# Nanobody variants against small ribosomal subunit protein eS1

Target, eS1 from unclassified Theionarchaea: MARQRKKDPWKSKQWYNIYAPSMFGKQHIGETPTDDPKKLIGRTIDVTGKDLSGDFKKSHIKMYFKINEVTGNEAHTEFVCHEVSRSYMRAQIRRRNTKVEAIADIATKDGKKARVTVAGLCYRTTTSKQEVALRKAISESIIQAASHLTLEQFVQELFLSKVASDAFRNAKSVYPLRRVEIVKAKVI

Starting nanobody, numbered sequentially rather than by an antibody scheme: QVQLQESGGGLVQPGGSLRLSCAASGFTFRLFAMNWVRQAPEKGLEWVSAINSGDGKTYYKDSVKGRFTVSRDNAKNTLYLQMNSLKPEDAAQYYCAKGGRDEEEWKKYRGQGTQVTVSS

Modelled complex:
Amino acid sequence: MARQRKKDPWKSKQWYNIYAPSMFGKQHIGETPTDDPKKLIGRTIDVTGKDLSGDFKKSHIKMYFKINEVTGNEAHTEFVCHEVSRSYMRAQIRRRNTKVEAIADIATKDGKKARVTVAGLCYRTTTSKQEVALRKAISESIIQAASHLTLEQFVQELFLSKVASDAFRNAKSVYPLRRVEIVKAKVI
Amino acid sequence: QVQLQESGGGLVQPGGSLRLSCAASGFTFRLFAMNWVRQAPEKGLEWVSAINSGDGKTYYKDSVKGRFTVSRDNAKNTLYLQMNSLKPEDAAQYYCAKGGRDEEEWKKYRGQGTQVTVSS
């Protein structure tokens, strides 16, 4: 049975411009047509870090923004998720290296909450005891950093890799670390 | 609102030097790659130089390599272009632009420009 088209093929859709949150300067991140702007509310838009900031070294980062307001022909968004591509993460893991993953449930000083997934990449294999110590050092660093920042500031520090850098610095005394990567940060 | 204000243009002789500045406000400057673009009379917008947000790596159009140096001061929200060994073909209105990959995006987030004139 053939799929039927709707009887109103001439109804014009209007184009809406989509903007990143104020934390990213309301950067234009896309356009979408719709016949009903209310349908845009709740929709999630993804953009690479490269497309968002113009920094070519951030193409492995994907940012997710949710439309929460439409005014005129403008759709405005809020931050939902910061995520690193799986292919990039796989490229960072060498043979005989150990990946130690930690979860940090953070609360920012403005009362926002997020779950942060972090990978510590070690030069060598680790014992159970070393892995526990590494997870604790990494997660505590991230939780403490977030407690002194608003969500906006925290996301900016994620994007600039400062959160990962500070976690690396704080955790490297526990076991030889090659790097720390923020795999994912999602608002809860 | 994004605001970008270029300054430092002027008249110089061939071989001379100028330093352009761009003051940025209304956005978190350190998050964005920044560009210098220019427009000569009766010509389109031409990309000149870029500097990344994170690693600060710099990029140049071939015709300006070795003569121009882009830099930024994130603490002062300021972008700079040091232009040495200026040539008549460098004369243009110079603009700084926030991010962007092409002419259409540069036009959205740029300042009013500053004029560079090179004459003997």
């Amino acid at each position: 049975m053939a799929r039927q088209r709707k009887k109103d093929p001439w109804k014009s859709k209007q184009w809406y411009n989509i903007y990143a949150p104020s934390m990213f300067g309301k950067q234009h991140i896309g356009e979408t047509p719709t016949d009903d702007p209310k349908k845009l509310i709740g929709r999630t838009i993804d953009v690479t870090g490269k497309d968002l900031s113009g920094d070519f070294k951030k193409s492995h980062i994907k940012m997710y923004f949710k439309i929460n307001e439409v005014t005129g022909n403008e759709a405005h968004t809020e931050f939902v998720c910061h995520e690193v591509s799986r292919s990039y993460m796989r490229a960072q893991i060498r043979r005989r290296n150990t990946k130690v993953e930690a979860i940090a449930d953070i609360a920012t000083k403005d009362g926002k909450k997020a779950r942060v997934t972090v990978a510590g990449l070690c030069y060598r294999t680790t014992t159970s005891k070393q892995e526990v110590a590494l997870r604790k050092a990494i997660s505590e660093s991230i939780i403490q950093a977030a407690s002194h920042l608003t969500l906006e500031q925290f996301v900016q520090e994620l994007f600039l890799s400062k959160v990962a850098s500070d976690a690396f610095r704080n955790a490297k005394s526990v076991y030889p670390l090659r790097r720390v990567e923020i795999v994912k940060a999602k608002v809860i | 609102q994004v605001q970008l204000q270029e300054s430092g243009g002027g008249l110089v002789q061939p071989g001379g030097s100028l330093r352009l500045s761009c003051a940025a406000s209304g956005f978190t400057f350190r998050l964005f790659a920044m560009n210098w673009v220019r427009q000569a009379p009766e010509k389109g917008l031409e990309w000149v130089s870029a500097i990344n947000s994170g690693d600060g790596k710099t990029y140049y159009k071939d015709s300006v390599k070795g003569r121009f140096t882009v830099s930024r001061d994130n603490a002062k929200n300021t972008l700079y272009l040091q232009m040495n060994s200026l040539k008549p073909e460098d004369a243009a209105q110079y603009y700084c632009a926030k991010g962007g990959r092409d002419e259409e995006e540069w036009k959205k987030y740029r300042g009013q420009g500053t004029q560079v004139t090179v004459s003997s």

All structures and binding effects described here are computed, not measured.

## 1. Lys57Asp

Changing the binder's CDR2 with Lys57Asp makes the modelled interaction much stronger. The lysine has no steady partner, whereas the aspartate forms a salt bridge with the target's own Lys57. Opposite charges probably explain the gain, which comes despite some hydrogen bonds lost elsewhere. This variant becomes the parent, the design that changes are made on and compared with.

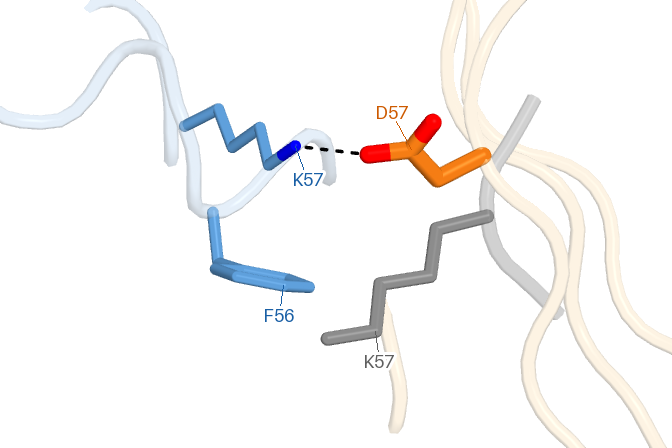
Lys57Asp beside target Phe56 and Lys57, with the old side chain gray, the new one orange and target residues blue. In every panel, a dashed line is a polar contact in that particular model; the discussion ignores those that don't recur across predictions.

## 2. Leu31Val

With Leu31Val in CDR1, predicted binding is essentially unchanged. Valine touches target Phe24, Gln156 and Leu160 just as leucine does, so this largely hydrophobic patch seems to accept a shorter aliphatic side chain. The parent keeps leucine.

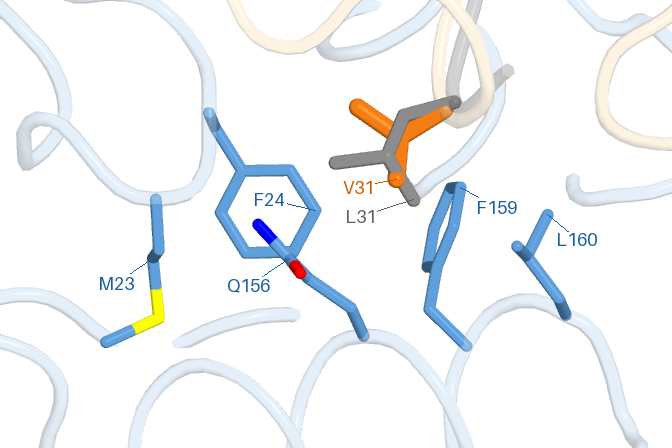
Leu31Val among target Phe24, Gln156 and Leu160.

## 3. Ser53Asn

Ser53Asn in CDR2 is computed to be unfavorable and is dropped. Serine hydrogen-bonds to target Asp55 through both backbone and side chain. Asparagine still touches that aspartate but makes neither bond, suggesting that the short hydroxyl has the better geometry.

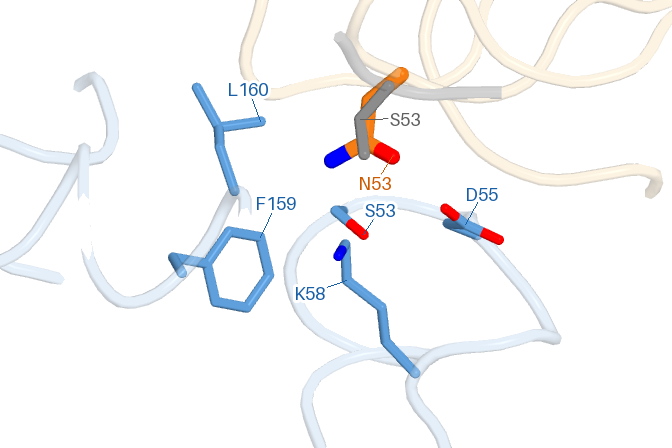
Ser53Asn near target Asp55, Lys58 and Leu160.

## 4. Phe32Leu and Asn52Leu

Pairing Phe32Leu in CDR1 with Asn52Leu in CDR2 improves predicted binding, and both enter the parent. Binder position 52 trades a hydrogen bond to target Asp55 for broader packing along target Asp55, Phe56 and Lys57. Binder Leu32 keeps target Phe24 but loses target Ser53. The wider coverage at 52 is a plausible cause, though neither change is isolated.

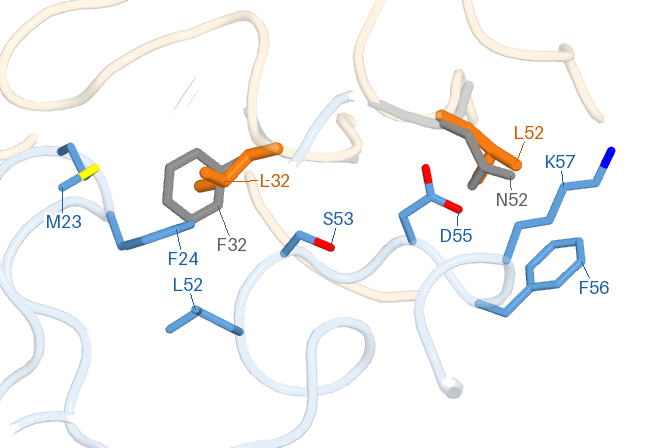
Phe32Leu and Asn52Leu with target Phe24, Ser53, Asp55, Phe56 and Lys57.

## 5. Ala33Arg and Leu52Asp

Ala33Arg in CDR1 plus Leu52Asp gives a weaker modelled interaction, so the parent stays. The arginine preserves alanine's backbone hydrogen bond with target Ser53. The aspartate gives up packing against target Phe56 and Lys57 and brings a negative charge close to target Asp55, which looks like the greater liability.

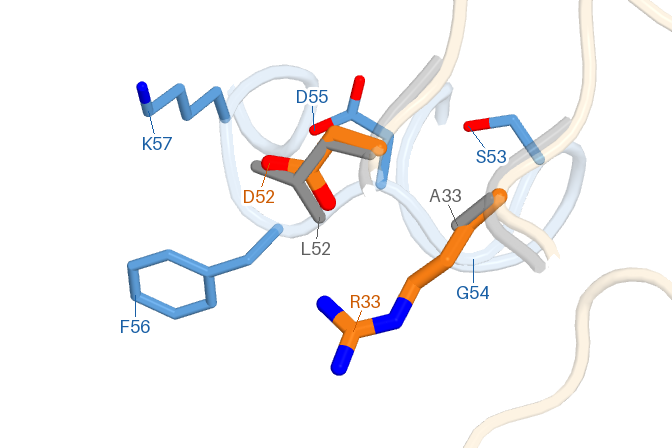
Ala33Arg and Leu52Asp along the target stretch from Ser53 to Lys57.

## 6. Thr28Pro and Leu32Phe

Together, the CDR1 changes Thr28Pro and Leu32Phe are computed to be favorable, making this the new parent. Proline rests on target Phe24 and Gly25, replacing threonine's packing and backbone hydrogen bond with target Met23. The restored phenylalanine reaches target Gln27 and Ser53 as well as Phe24, and binder Lys98 regains a hydrogen bond to Gln27. Either change could be improving the fit against this target loop.

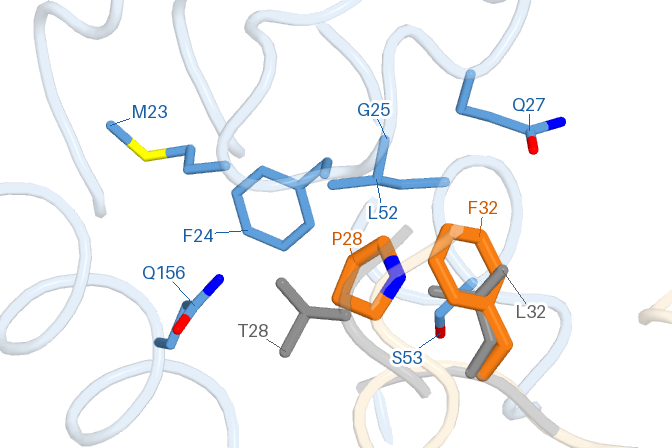
Thr28Pro and Leu32Phe with target Met23, Phe24, Gly25, Gln27 and Ser53.

## 7. Arg101Gln

Arg101Gln in CDR3 leaves predicted binding about the same and is not carried forward. Arginine sits near the like charge of target Lys50, while glutamine packs against that lysine and hydrogen-bonds to the backbone of target Gly54. The contacts do not explain why this brings no gain.

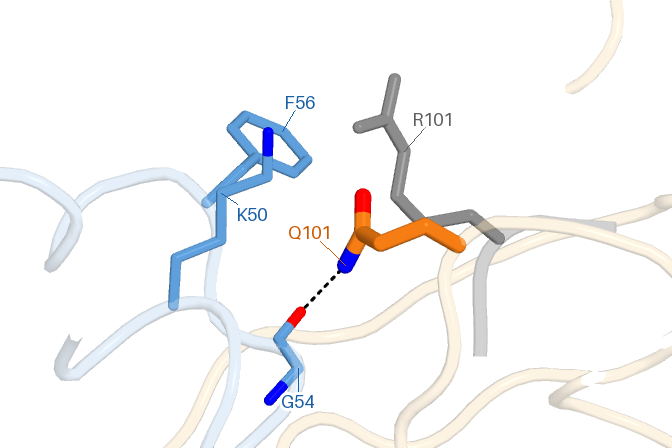
Arg101Gln near target Lys50, Gly54 and Phe56.

## 8. Pro28Leu and Leu52Asp

When Pro28Leu accompanies Leu52Asp, predicted binding is reduced, and neither is kept. Binder Leu28 holds on to target Phe24 but loses Gly25. The aspartate again lies close to target Asp55, and its hydrogen bond to the backbone of target Phe56 may be too little to offset the repulsion and lost packing.

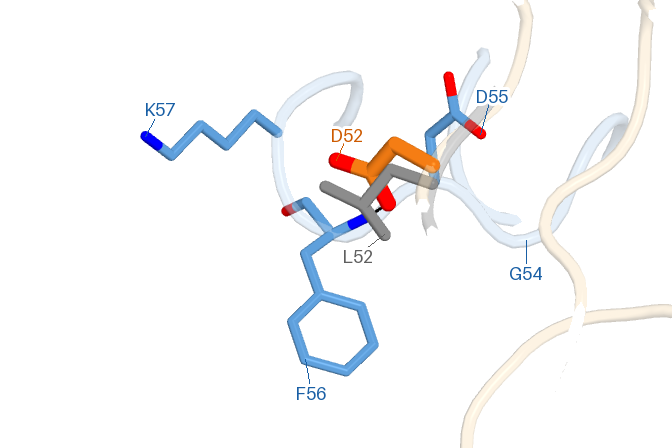
Leu52Asp beside target Asp55, Phe56 and Lys57.

## 9. Pro28Val and Arg30Ile

With Pro28Val and Arg30Ile in CDR1, the modelled interaction gets weaker, so the parent stands. Valine only grazes the loop that proline lies against. Isoleucine retains contact with target Leu160 but cannot replace arginine's salt bridge to target Glu157. Both losses may contribute.

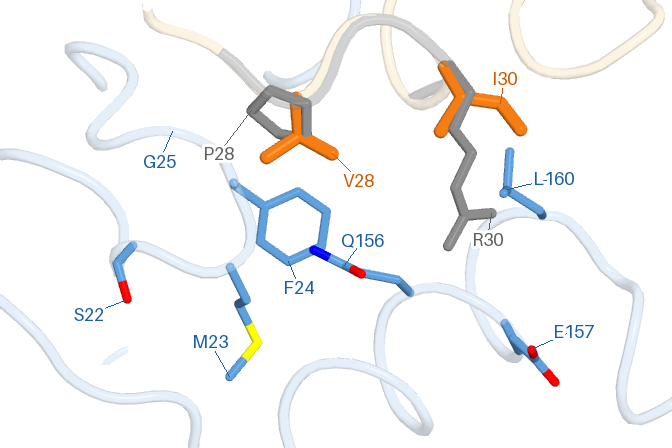
Pro28Val and Arg30Ile with target Phe24, Gly25, Glu157 and Leu160.

## 10. Leu31Lys and Tyr109Thr

Leu31Lys, combined with Tyr109Thr in CDR3, is computed to be highly unfavorable and is discarded. The variant cannot be placed reliably on the target, so any explanation rests on the parent. There, Tyr109 only brushes target Gln27 and His28, while Leu31 sits against target Phe24 and Leu160. A charge in that hydrophobic patch is the likelier problem.

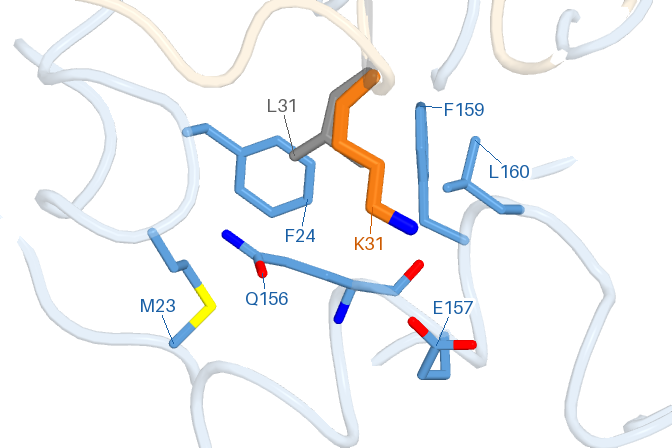
Leu31Lys laid onto the parent's pose, near target Phe24, Gln156 and Leu160.

## 11. Pro28Met and Leu31Tyr

Pro28Met with Leu31Tyr sharply reduces predicted binding, and the parent is retained. Methionine contacts target Met23, Glu152 and Gln156 instead of Phe24 and Gly25. Tyrosine touches target Phe24 and Phe159 but loses Gln156 and Leu160, and the salt bridge from binder Arg30 disappears. The bulkier pair may disturb how CDR1 sits on the target helix.

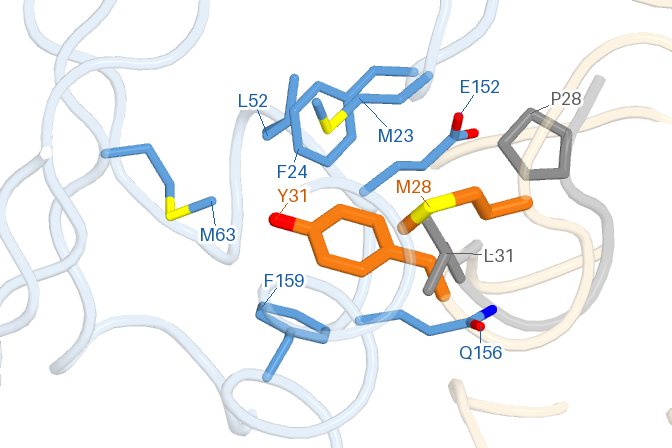
Pro28Met and Leu31Tyr among target Met23, Phe24, Glu152, Gln156 and Phe159.

## 12. Ser53His and Gly99Thr

After Ser53His and the CDR3 change Gly99Thr, the modelled interaction is far weaker, and neither is adopted. Histidine keeps a hydrogen bond to target Asp55 and reaches target Lys58 and Leu160, but loses serine's backbone bond. Threonine presses against target Ser53 and Gly54, which glycine scarcely contacts. Crowding is possible, although the contacts alone do not explain so large a drop.

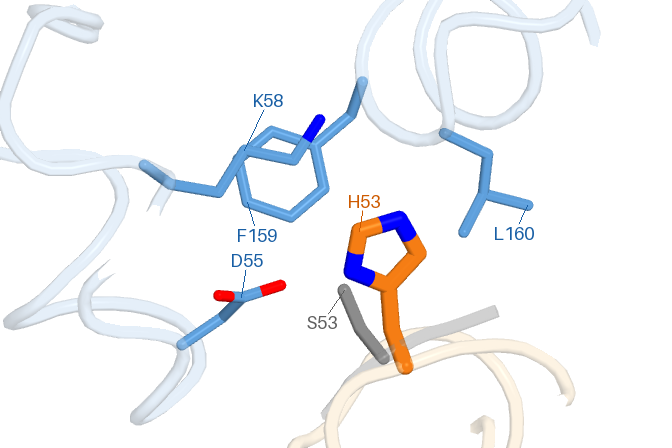
Ser53His with target Asp55, Lys58, Phe159 and Leu160.

## 13. Leu31Ser and Phe32Thr

For Leu31Ser plus Phe32Thr, predicted binding is greatly reduced, so the parent stays. No trustworthy bound structure emerges. Both original side chains lie against target Phe24, and small polar replacements would presumably remove much of that hydrophobic contact.

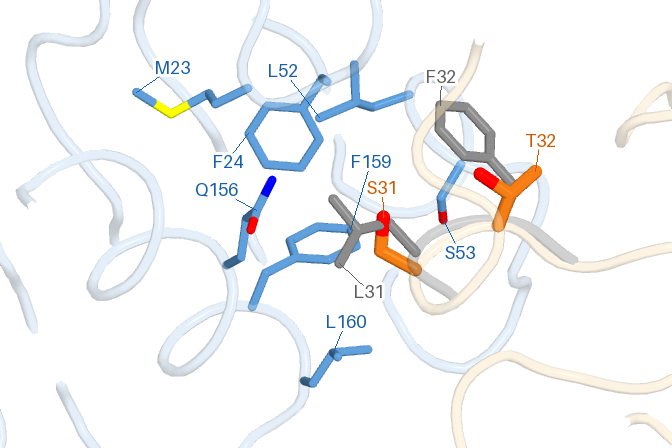
Leu31Ser and Phe32Thr laid onto the parent's pose, with target Phe24, Ser53 and Leu160.

## 14. Leu31Lys and Phe32Trp

Combining Leu31Lys with Phe32Trp is computed to be strongly unfavorable, and the pair is set aside. Again the binding arrangement is too uncertain to read. Lysine at 31 is shared with variant 10 and is a natural suspect, but tryptophan may also be too large for phenylalanine's place.

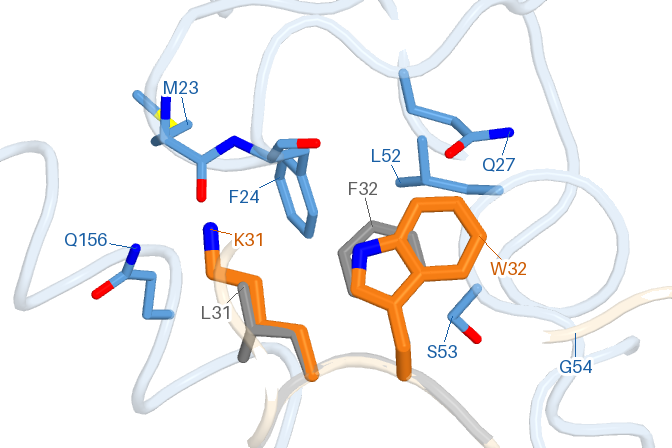
Leu31Lys and Phe32Trp laid onto the parent's pose, with target Phe24, Gln27, Ser53 and Gln156.

## 15. Ala33Arg

On its own, Ala33Arg is computed to be roughly neutral, and the parent keeps alanine. The backbone hydrogen bond with target Ser53 and the packing against target Gly54 both survive, as suits a position that works mainly through its backbone. This points to Leu52Asp as the trouble in variant 5, albeit on a different parent.

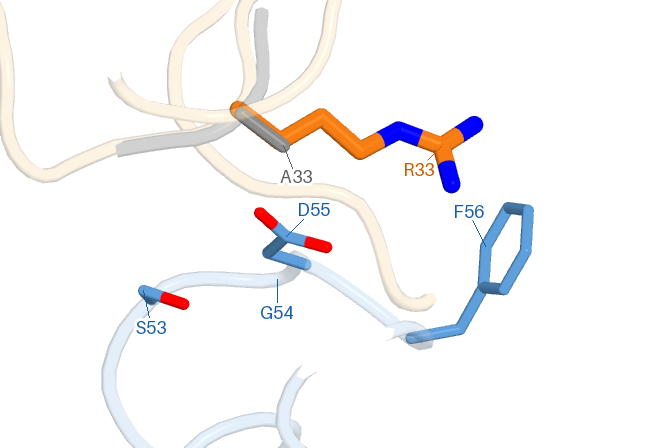
Ala33Arg beside target Ser53, Gly54 and Asp55.

## 16. Pro28Arg and Arg30Lys

Pro28Arg and Arg30Lys make the modelled interaction much weaker and are not kept. Binder Arg28 touches target Met23 and forms a salt bridge with Glu152, but leaves Phe24 and Gly25. Binder Lys30 still touches target Leu160 yet misses the bridge to Glu157. In this pairing, positive charge alone apparently cannot substitute for arginine's reach and shape at 30.

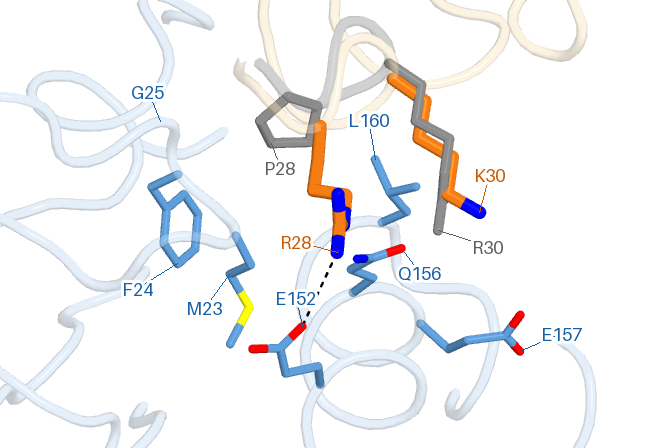
Pro28Arg and Arg30Lys with target Met23, Phe24, Glu152, Glu157 and Leu160.

## 17. Gly54Ala and Asp57Leu

The CDR2 changes Gly54Ala and Asp57Leu reduce predicted binding, leaving the parent in place. Alanine adds a backbone hydrogen bond to target Asp55 where glycine hardly touches anything. Leucine, however, forfeits the salt bridge to target Lys57, the likely cost given variant 1.

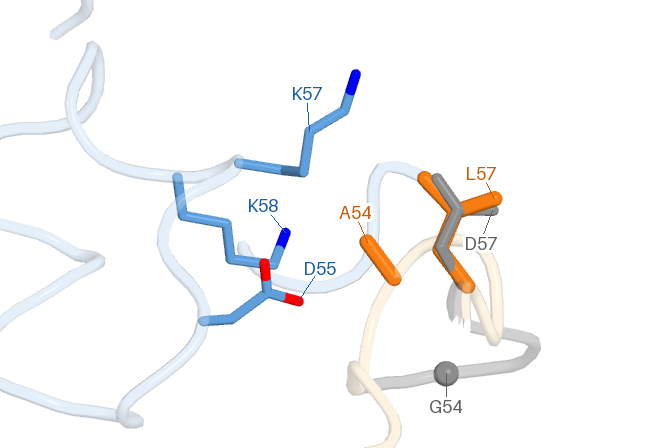
Gly54Ala and Asp57Leu near target Asp55, Lys57 and Lys58, with the parent laid onto the variant's pose.

## 18. Phe32Lys and Arg101Tyr

With Phe32Lys and Arg101Tyr, the modelled interaction gets weaker, and the parent stands. Lysine hydrogen-bonds to target Gln27 and the backbone of target Leu52, but contact with target Phe24 goes, as does binder Lys98's bond to Gln27. Tyrosine removes the like-charge pairing with target Lys50 and bonds to the target backbone from Gly54 to Phe56. These polar gains seem insufficient to replace the aromatic packing at 32.

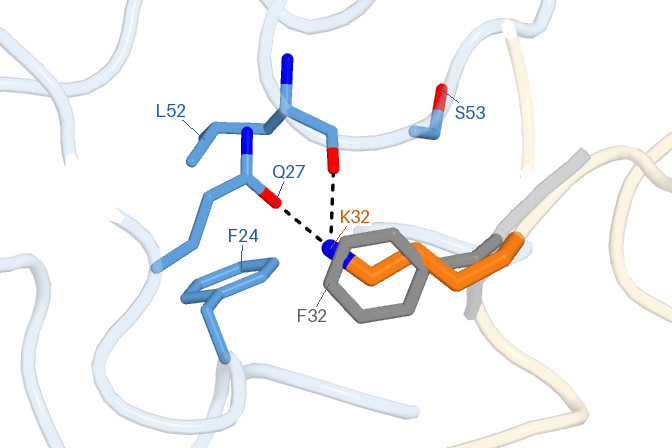
Phe32Lys among target Phe24, Gln27, Leu52 and Ser53.

## What the predictions favor

The best design overall is variant 6, whose predicted binding is greatly improved over the start and whose interface is modelled with confidence. Its net changes are Thr28Pro, Asn52Leu and Lys57Asp.

Final sequence: QVQLQESGGGLVQPGGSLRLSCAASGFPFRLFAMNWVRQAPEKGLEWVSAILSGDGDTYYKDSVKGRFTVSRDNAKNTLYLQMNSLKPEDAAQYYCAKGGRDEEEWKKYRGQGTQVTVSS

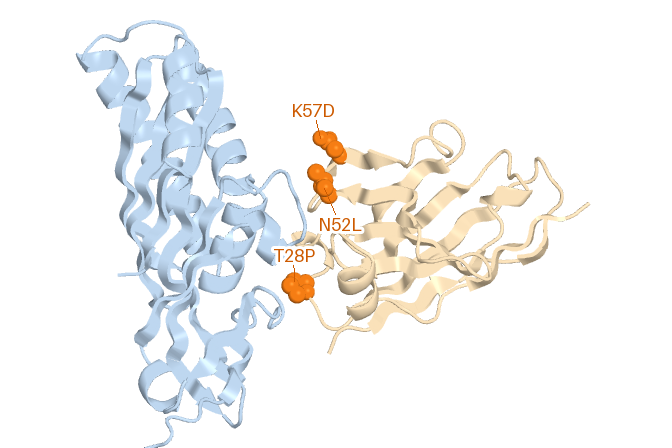
The whole final complex, with the target pale blue, the binder pale orange and side chains that differ from the start as orange spheres.

In CDR1, the predictions favor a close hydrophobic fit around target Phe24 and Leu160: proline at 28, leucine or valine at 31, and phenylalanine at 32. Binder Arg30 adds a salt bridge to target Glu157. Most of this evidence comes from paired changes, so individual contributions remain uncertain.

In CDR2, they favor leucine at 52 to cover the target's Asp55 to Lys57 loop, serine at 53 to hydrogen-bond with target Asp55, and aspartate at 57 opposite target Lys57. That aspartate gives the clearest predicted gain from a single change. Elsewhere, binder position 33 tolerates arginine and 101 tolerates glutamine.

The models argue against lysine or small polar residues at 31 and 32, a negative charge at 52, larger side chains at 53, and giving up either salt bridge. New polar contacts should not be expected to make up for lost packing around target Phe24.